# Side-chain replacements in a nanobody against a TIGR04076 family protein

The target was a TIGR04076 family protein from Candidatus Bipolaricaulota bacterium.

Target sequence: MGWKKAQITVLKCMDNRRIQEEHRIGGYSGPCDAFEVGQQFVAGWDVPEGFCAFAYAAIHRDILMIQAGGSLEAVEPEHTAIGCCQDALCPVVFKIERLEENLREGDGHGKTEDHGS

Starting nanobody, numbered sequentially along the chain: EVQLVESGGGLVQPGGSLRLSCAASGFTIDFVFVAWFRQAPGKEREGVSGILASVGITYYADSVKGRFTISSDNAKNTVYLQMNSLRPEDTAVYYCARNAEGSKGNLKEKHLGYWGKGTLVTVSS

Co-folded model of the target and the binder:
């Protein structure tokens, strides 16, 4: 079982309105504006273009686990994880699924594409 | 007061290298997203690279992958952009930027709220 790419799908853009009203500087601002429900990204070794760095940091371990072929007992189908960004004022919920495409050694930053894939 | 001061720009021949610095003050770079953008004459400003230093997450535009490296020195509160194998199309004013308070950490200009004045990089034979 080689490492595979993962697909990340935005499932839900939530807000915690009362908490924002009480604690957010500037008051209520609604759900996250960096993602839209249904938006999809492909994760290799690098963070996907356009993906919020804070959200990526929060779900990165789940991405790696799925790319390596893991599954969670509490989540169906196999090779699927459900993750959430760390912004509790406007949480975003993601689905992370294993793809069939192999994750090639050398696809990460700083590696040449011509070393013999 | 939040400030970002770029330095290290200059004239360089194709194939050459430069290292840009972004000295930050009024905040610590550890838990914010810091990015480099560039604007060539007559073109829209575009994202080049970004870093979330606390966890080491880095972003690169496809056009610079493998040639540019972003890094940070948290003790000096400074972000660097090492630019190698420079090409004439890399000629631009390079800006350092930080995400707006409560905003997101990506290379979308709408999420950046603090900008430096820029440093000019010219790649010419």
């Amino acid at each position: 079982m080689g490492w595979k790419k993962a697909q990340i799908t935005v499932l839900k853009c939530m807000d915690n309105r009362r908490i924002q009203e009480e604690h957010r500087i500037g008051g209520y601002s609604g759900p996250c504006d960096a993602f839209e429900v249904g938006q999809q990204f492909v994760a290799g070794w690098d963070v996907p273009e356009g993906f919020c760095a804070f959200a990526y940091a929060a779900i990165h371990r789940d991405i790696l686990m799925i790319q390596a072929g893991g599954s969670l007992e509490a989540v169906e189908p196999e090779h699927t994880a459900i993750g959430c960004c760390q912004d509790a004022l406007c949480p975003v919920v993601f689905k992370i699924e294993r793809l069939e495409e192999n994750l090639r050694e050398g696809d990460g930053h700083g590696k040449t594409e011509d070393h013999g894939s | 007061e939040v400030q970002l001061v770029e330095s290290g720009g200059g004239l360089v021949q194709p194939g050459g290298s430069l290292r840009l610095s972004c000295a930050a003050s009024g905040f610590t770079i550890d838990f914010v997203f810091v990015a480099w953008f560039r604007q060539a004459p007559g073109k829209e400003r575009e994202g080049v690279s970004g870093i979330l230093a606390s966890v080491g997450i880095t972003y690169y535009a496809d056009s610079v992958k493998g040639r540019f490296t972003i890094s940070s020195d948290n003790a000096k509160n400074t972000v660097y952009l090492q630019m190698n194998s420079l090409r004439p199309e890399d000629t631009a004013v390079y800006y350092c930027a930080r995400n707006a308070e409560g905003s997101k950490g990506n290379l979308k200009e709408k999420h950046l709220g603090y900008w430096g004045k820029g440093t000019l990089v010219t790649v010419s034979s």

All structures and binding outcomes were computed predictions, not measurements.

## V32Y and K104E

The first step combined V32Y in CDR1 with K104E in CDR3, and computed binding went down. V32 had grazed target F54, while K104 had packed on target C32 and formed a salt bridge with target D87. The variant could not be placed reliably. Charge repulsion or tyrosine's bulk may have been responsible, and the starting design remained the current lead.

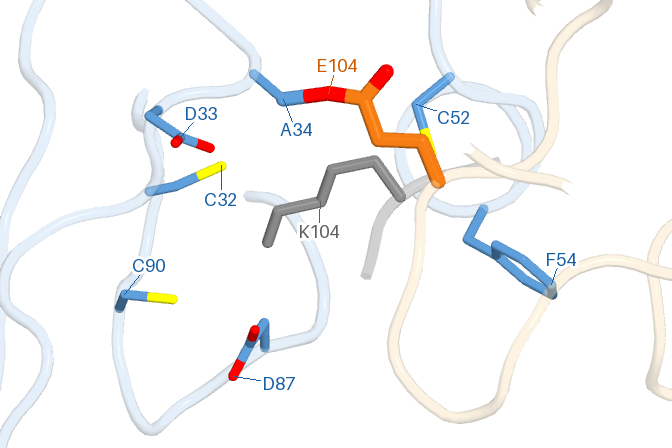
K104E near target C32, D33 and D87, with the old side chain gray, the new one orange and target residues blue. Each close-up shows one of several predicted models, with close polar atoms joined by dashes; the text follows the consensus of the predictions, so the two can differ.

## N106S

N106S in CDR3 left predicted binding about the same and was not kept. Asparagine had only brushed target loop residues A34, G50 and F51, so serine's lack of steady contact apparently cost little.

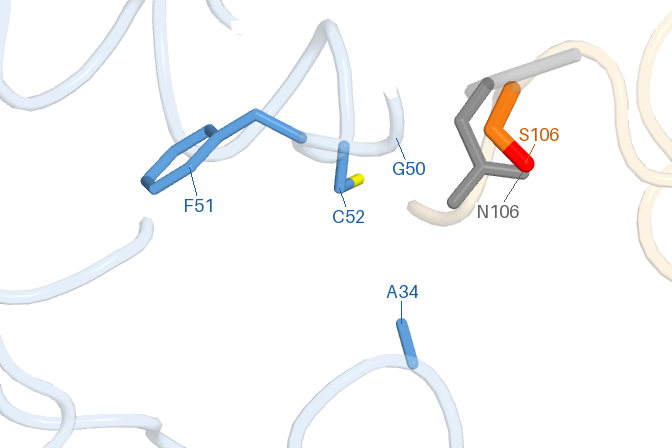
N106S beside target A34, G50, F51 and C52.

## V32S and N99R

With V32S and the CDR3 replacement N99R, the nanobody was predicted to bind more weakly. Both original residues had met target F54, V32 only lightly, and the variant had no dependable pose. Arginine may have crowded that ring, although losing valine could also have mattered. Both replacements were dropped.

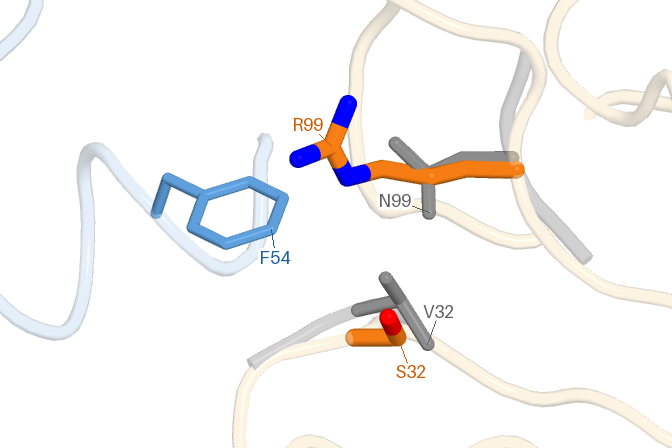
N99R and V32S near target F54.

## G102R and N106T

G102R and N106T, both in CDR3, were together superior by the score and gave the new current lead. Neither glycine nor arginine at 102 held a steady contact. Threonine packed on target C52, where asparagine had only skimmed nearby residues. Its methyl-bearing branch may have suited that spot, but neither replacement was tested alone.

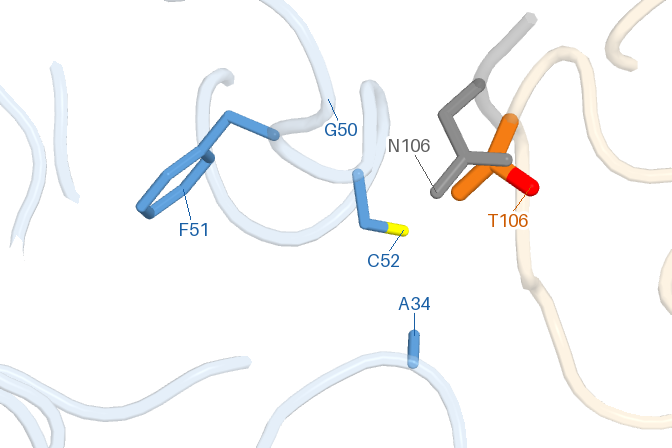
N106T among target A34, G50, F51 and C52.

## K104H

Computed binding held level with K104H, which was set aside. In the current lead, lysine packed on target C32 and formed a salt bridge with target D33. Histidine hydrogen-bonded to the same aspartate and packed on target A34, apparently an even trade.

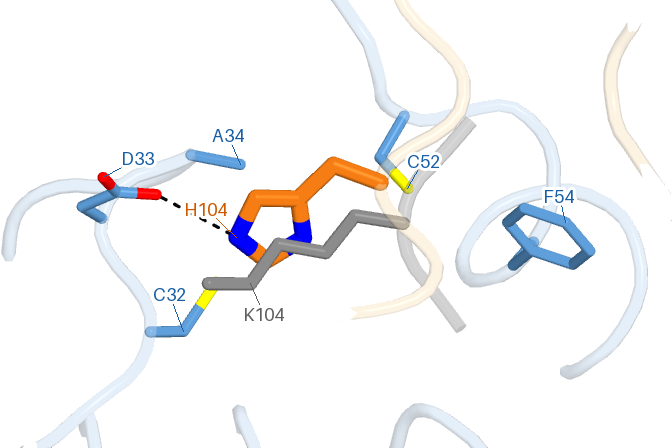
K104H near target C32, D33 and A34.

## E101W and R102H

The CDR3 pair E101W and R102H was comparable by the score and was not adopted. Tryptophan replaced a salt bridge to target R24 with packing on target R24 and I25. Histidine added a hydrogen bond to R24, where binder R102 had made no steady contact. The new contacts may simply have offset the lost charge pair.

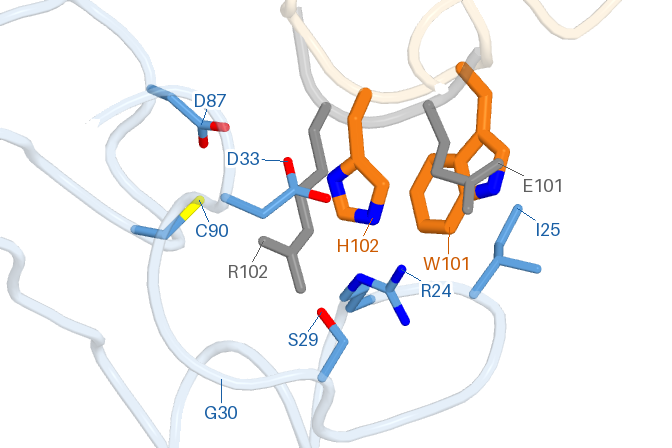
E101W and R102H near target R24 and I25.

## K104G

K104G made no appreciable difference to predicted binding, and lysine stayed. Glycine gave up the contacts with target C32 and D33 and only grazed target C52 and F54, while binder Y60 gained packing on target H109. The lysine's salt bridge therefore seemed dispensable.

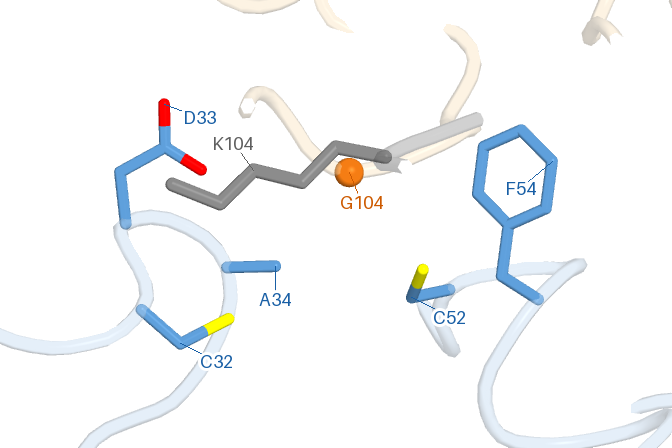
K104G with target C32, D33, C52 and F54.

## I57K and T58I

Computed binding fell when I57K and T58I were introduced in CDR2, and both were discarded. I57 had packed on target V47 and on Y56 and A57 of the target helix. Lysine kept Y56 and reached target H60, with a hydrogen bond, but lost V47 and A57. Position 58 merely exchanged a faint contact with target V47 for one with target H115. Losing a branched hydrophobic residue from a nonpolar patch was the likelier cause.

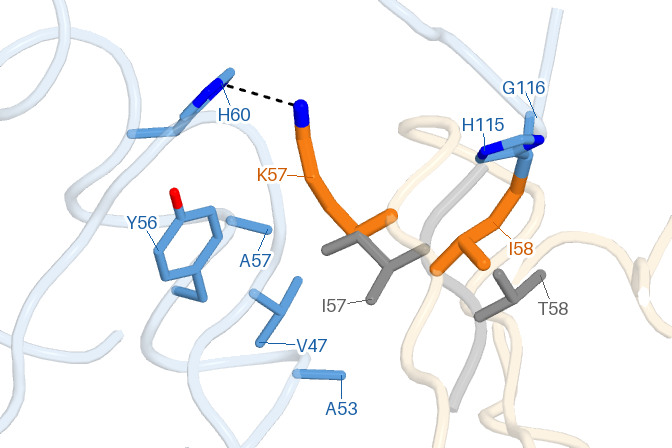
I57K and T58I with target V47, Y56, A57, H60 and H115.

## R102H and H111Y

R102H with H111Y, also in CDR3, was predicted to bind about as tightly as the current lead, which was retained. Position 102 still had no steady partner. Tyrosine reproduced histidine's hydrogen bond to target D33 and packing on target A34, suggesting that either polar ring served. Binder E101 lost its salt bridge to target R24, while binder K104 switched from target D33 to D87 and gained packing on A34.

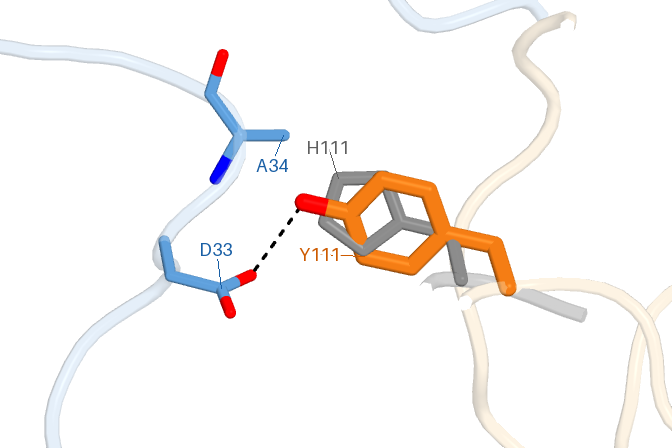
H111Y beside target D33 and A34.

## Y59D and N99D

Combining Y59D in CDR2 with N99D left computed binding essentially unchanged, and neither was kept. Y59 had packed on target V47, F51 and A53 and hydrogen-bonded to the backbone of the last two. Aspartate barely reached target V47, G50 and F51. D99 packed on target F54 as the similarly sized asparagine had. The contacts did not explain why losing tyrosine cost so little.

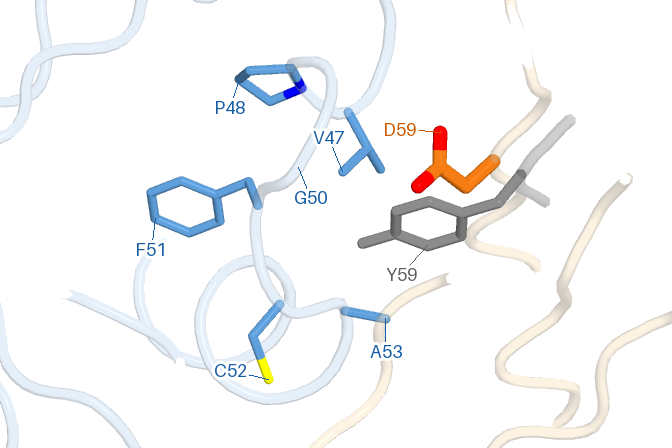
Y59D near target V47, G50, F51 and A53.

## K110E

The CDR3 charge reversal K110E was neither superior nor inferior by the score and was not carried forward. The salt bridge to target D33 disappeared, and glutamate found no stable partner. It may have avoided repulsion by facing solvent.

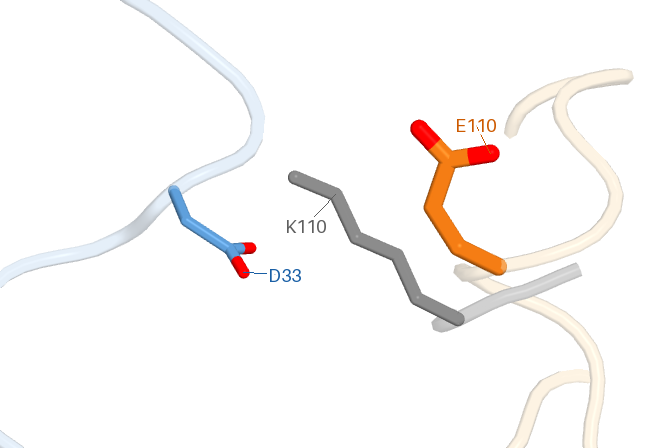
K110E near target D33.

## F31W and G105S

Predicted binding stayed similar with F31W in CDR1 and G105S in CDR3, so the current lead stood. Tryptophan lost phenylalanine's slight contact with target F54. Serine preserved glycine's backbone-to-backbone hydrogen bond with target A53 and added packing there. The pose shifted, and binder R102 gained packing on target F54 as binder F33 lost it, perhaps in compensation.

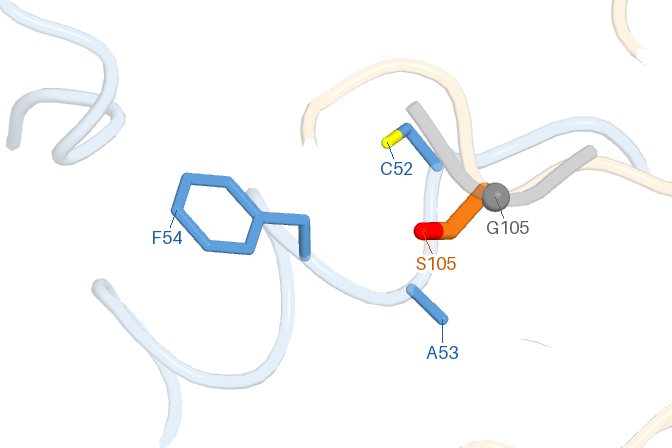
G105S beside target C52, A53 and F54.

## T106N and K110R

T106N with K110R barely moved computed binding, and the pair was left behind. Asparagine traded packing on target C52 for its earlier light contacts. Arginine hydrogen-bonded to the backbone of target D33 in place of lysine's salt bridge. Unless arginine compensated, threonine alone was unlikely to explain the earlier gain.

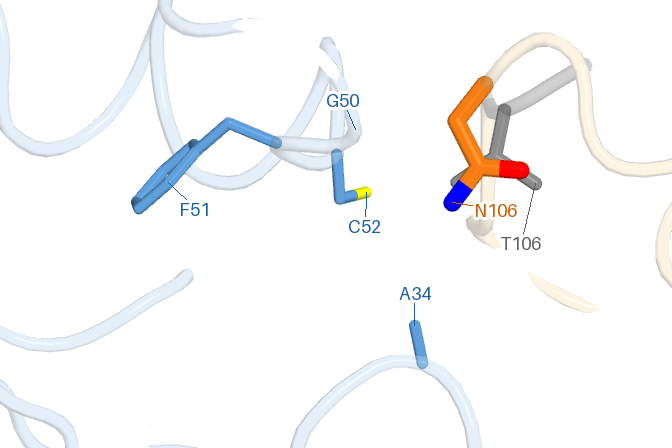
T106N with target A34, G50, F51 and C52.

## Y59L

The Y59L variant was predicted to bind more tightly and became the current lead. Leucine kept the packing on target V47 and A53 but gave up tyrosine's contact with target F51 and both backbone hydrogen bonds. Binder framework residue D62 gained packing on target E49. A compact hydrophobic side chain probably fitted this patch better, and the hydrogen bonds appeared expendable, as the aspartate variant had also suggested.

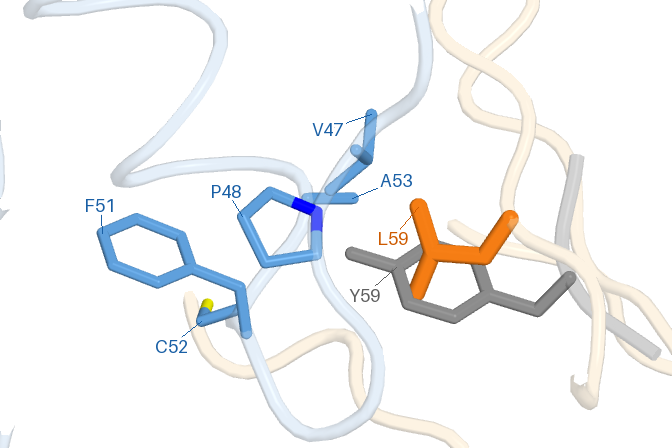
Y59L against target V47, F51 and A53.

## F33L and S103R

Computed binding went up with F33L in CDR1 and S103R in CDR3, and both entered the current lead. Leucine only skimmed target A53 and F54, on which phenylalanine had packed. Serine had packed on target D87 alone, whereas arginine lay against target F54, Q86 and D87 and hydrogen-bonded to the Q86 backbone. Binder N99 gained packing on target F54, binder K104 lost it on target C32, and binder E101 came near the like-charged target D87. Arginine's reach from helix to loop plausibly drove the gain, though this step did not isolate it.

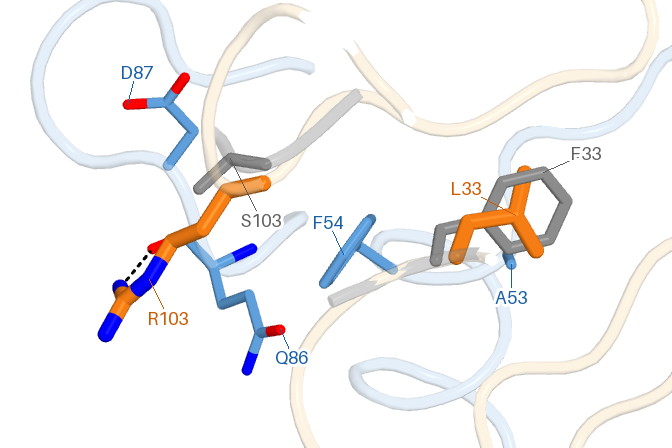
S103R and F33L with target A53, F54, Q86 and D87.

## L59Y and R103S

The double reversion L59Y and R103S was predicted to bind far more weakly and was rejected. Tyrosine recovered its former contacts, including the backbone hydrogen bonds, but serine only grazed target F54 and lost Q86 and D87. Binder D62 lost its packing and backbone hydrogen bond with target E49, and binder I57 shifted from target A53 to V47. The drop supported the value of L59 and R103 together without apportioning it.

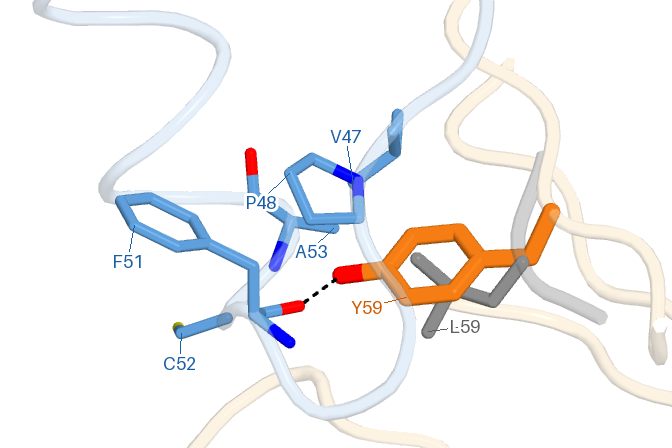
L59Y beside target V47, F51 and A53.

## The final design

The best design carried F33L, Y59L, G102R, S103R and N106T. It had a confidently modelled interface and was predicted to bind far more tightly than the starting nanobody.

Final sequence: EVQLVESGGGLVQPGGSLRLSCAASGFTIDFVLVAWFRQAPGKEREGVSGILASVGITLYADSVKGRFTISSDNAKNTVYLQMNSLRPEDTAVYYCARNAERRKGTLKEKHLGYWGKGTLVTVSS

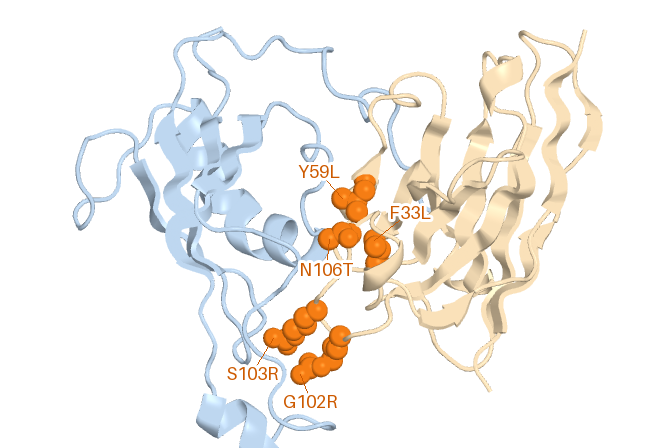
The final complex, with the target pale blue, the binder pale orange and side chains that differ from the start as orange spheres.

## What the predictions favor

The predictions favor hydrophobic coverage of target helix residues A53, F54, Y56 and A57 and the adjacent loop residue V47. Binder L52, I57 and L59 supplied it, and leucine's advantage over tyrosine at 59 was the only gain traced to a single replacement. In CDR3, they favor a long arginine at 103, spanning target F54, Q86 and D87, alongside a modest side chain at 99 and a small residue at 105 whose backbone bonds to target A53.

The polar edge appeared more permissive. Binder positions 101, 104, 110 and 111, facing target R24 and D33, accepted varied side chains, and no single salt bridge there seemed essential. Binder framework residues Y60, D62, G66 and F68 contacted target E49 or H109 but were never varied.

The predictions argue against restoring Y59 and S103 together. They also counsel caution with lysine at 57, arginine at 99, glutamate at 104 and replacements of binder V32, although each of these lowered computed binding only as part of a pair.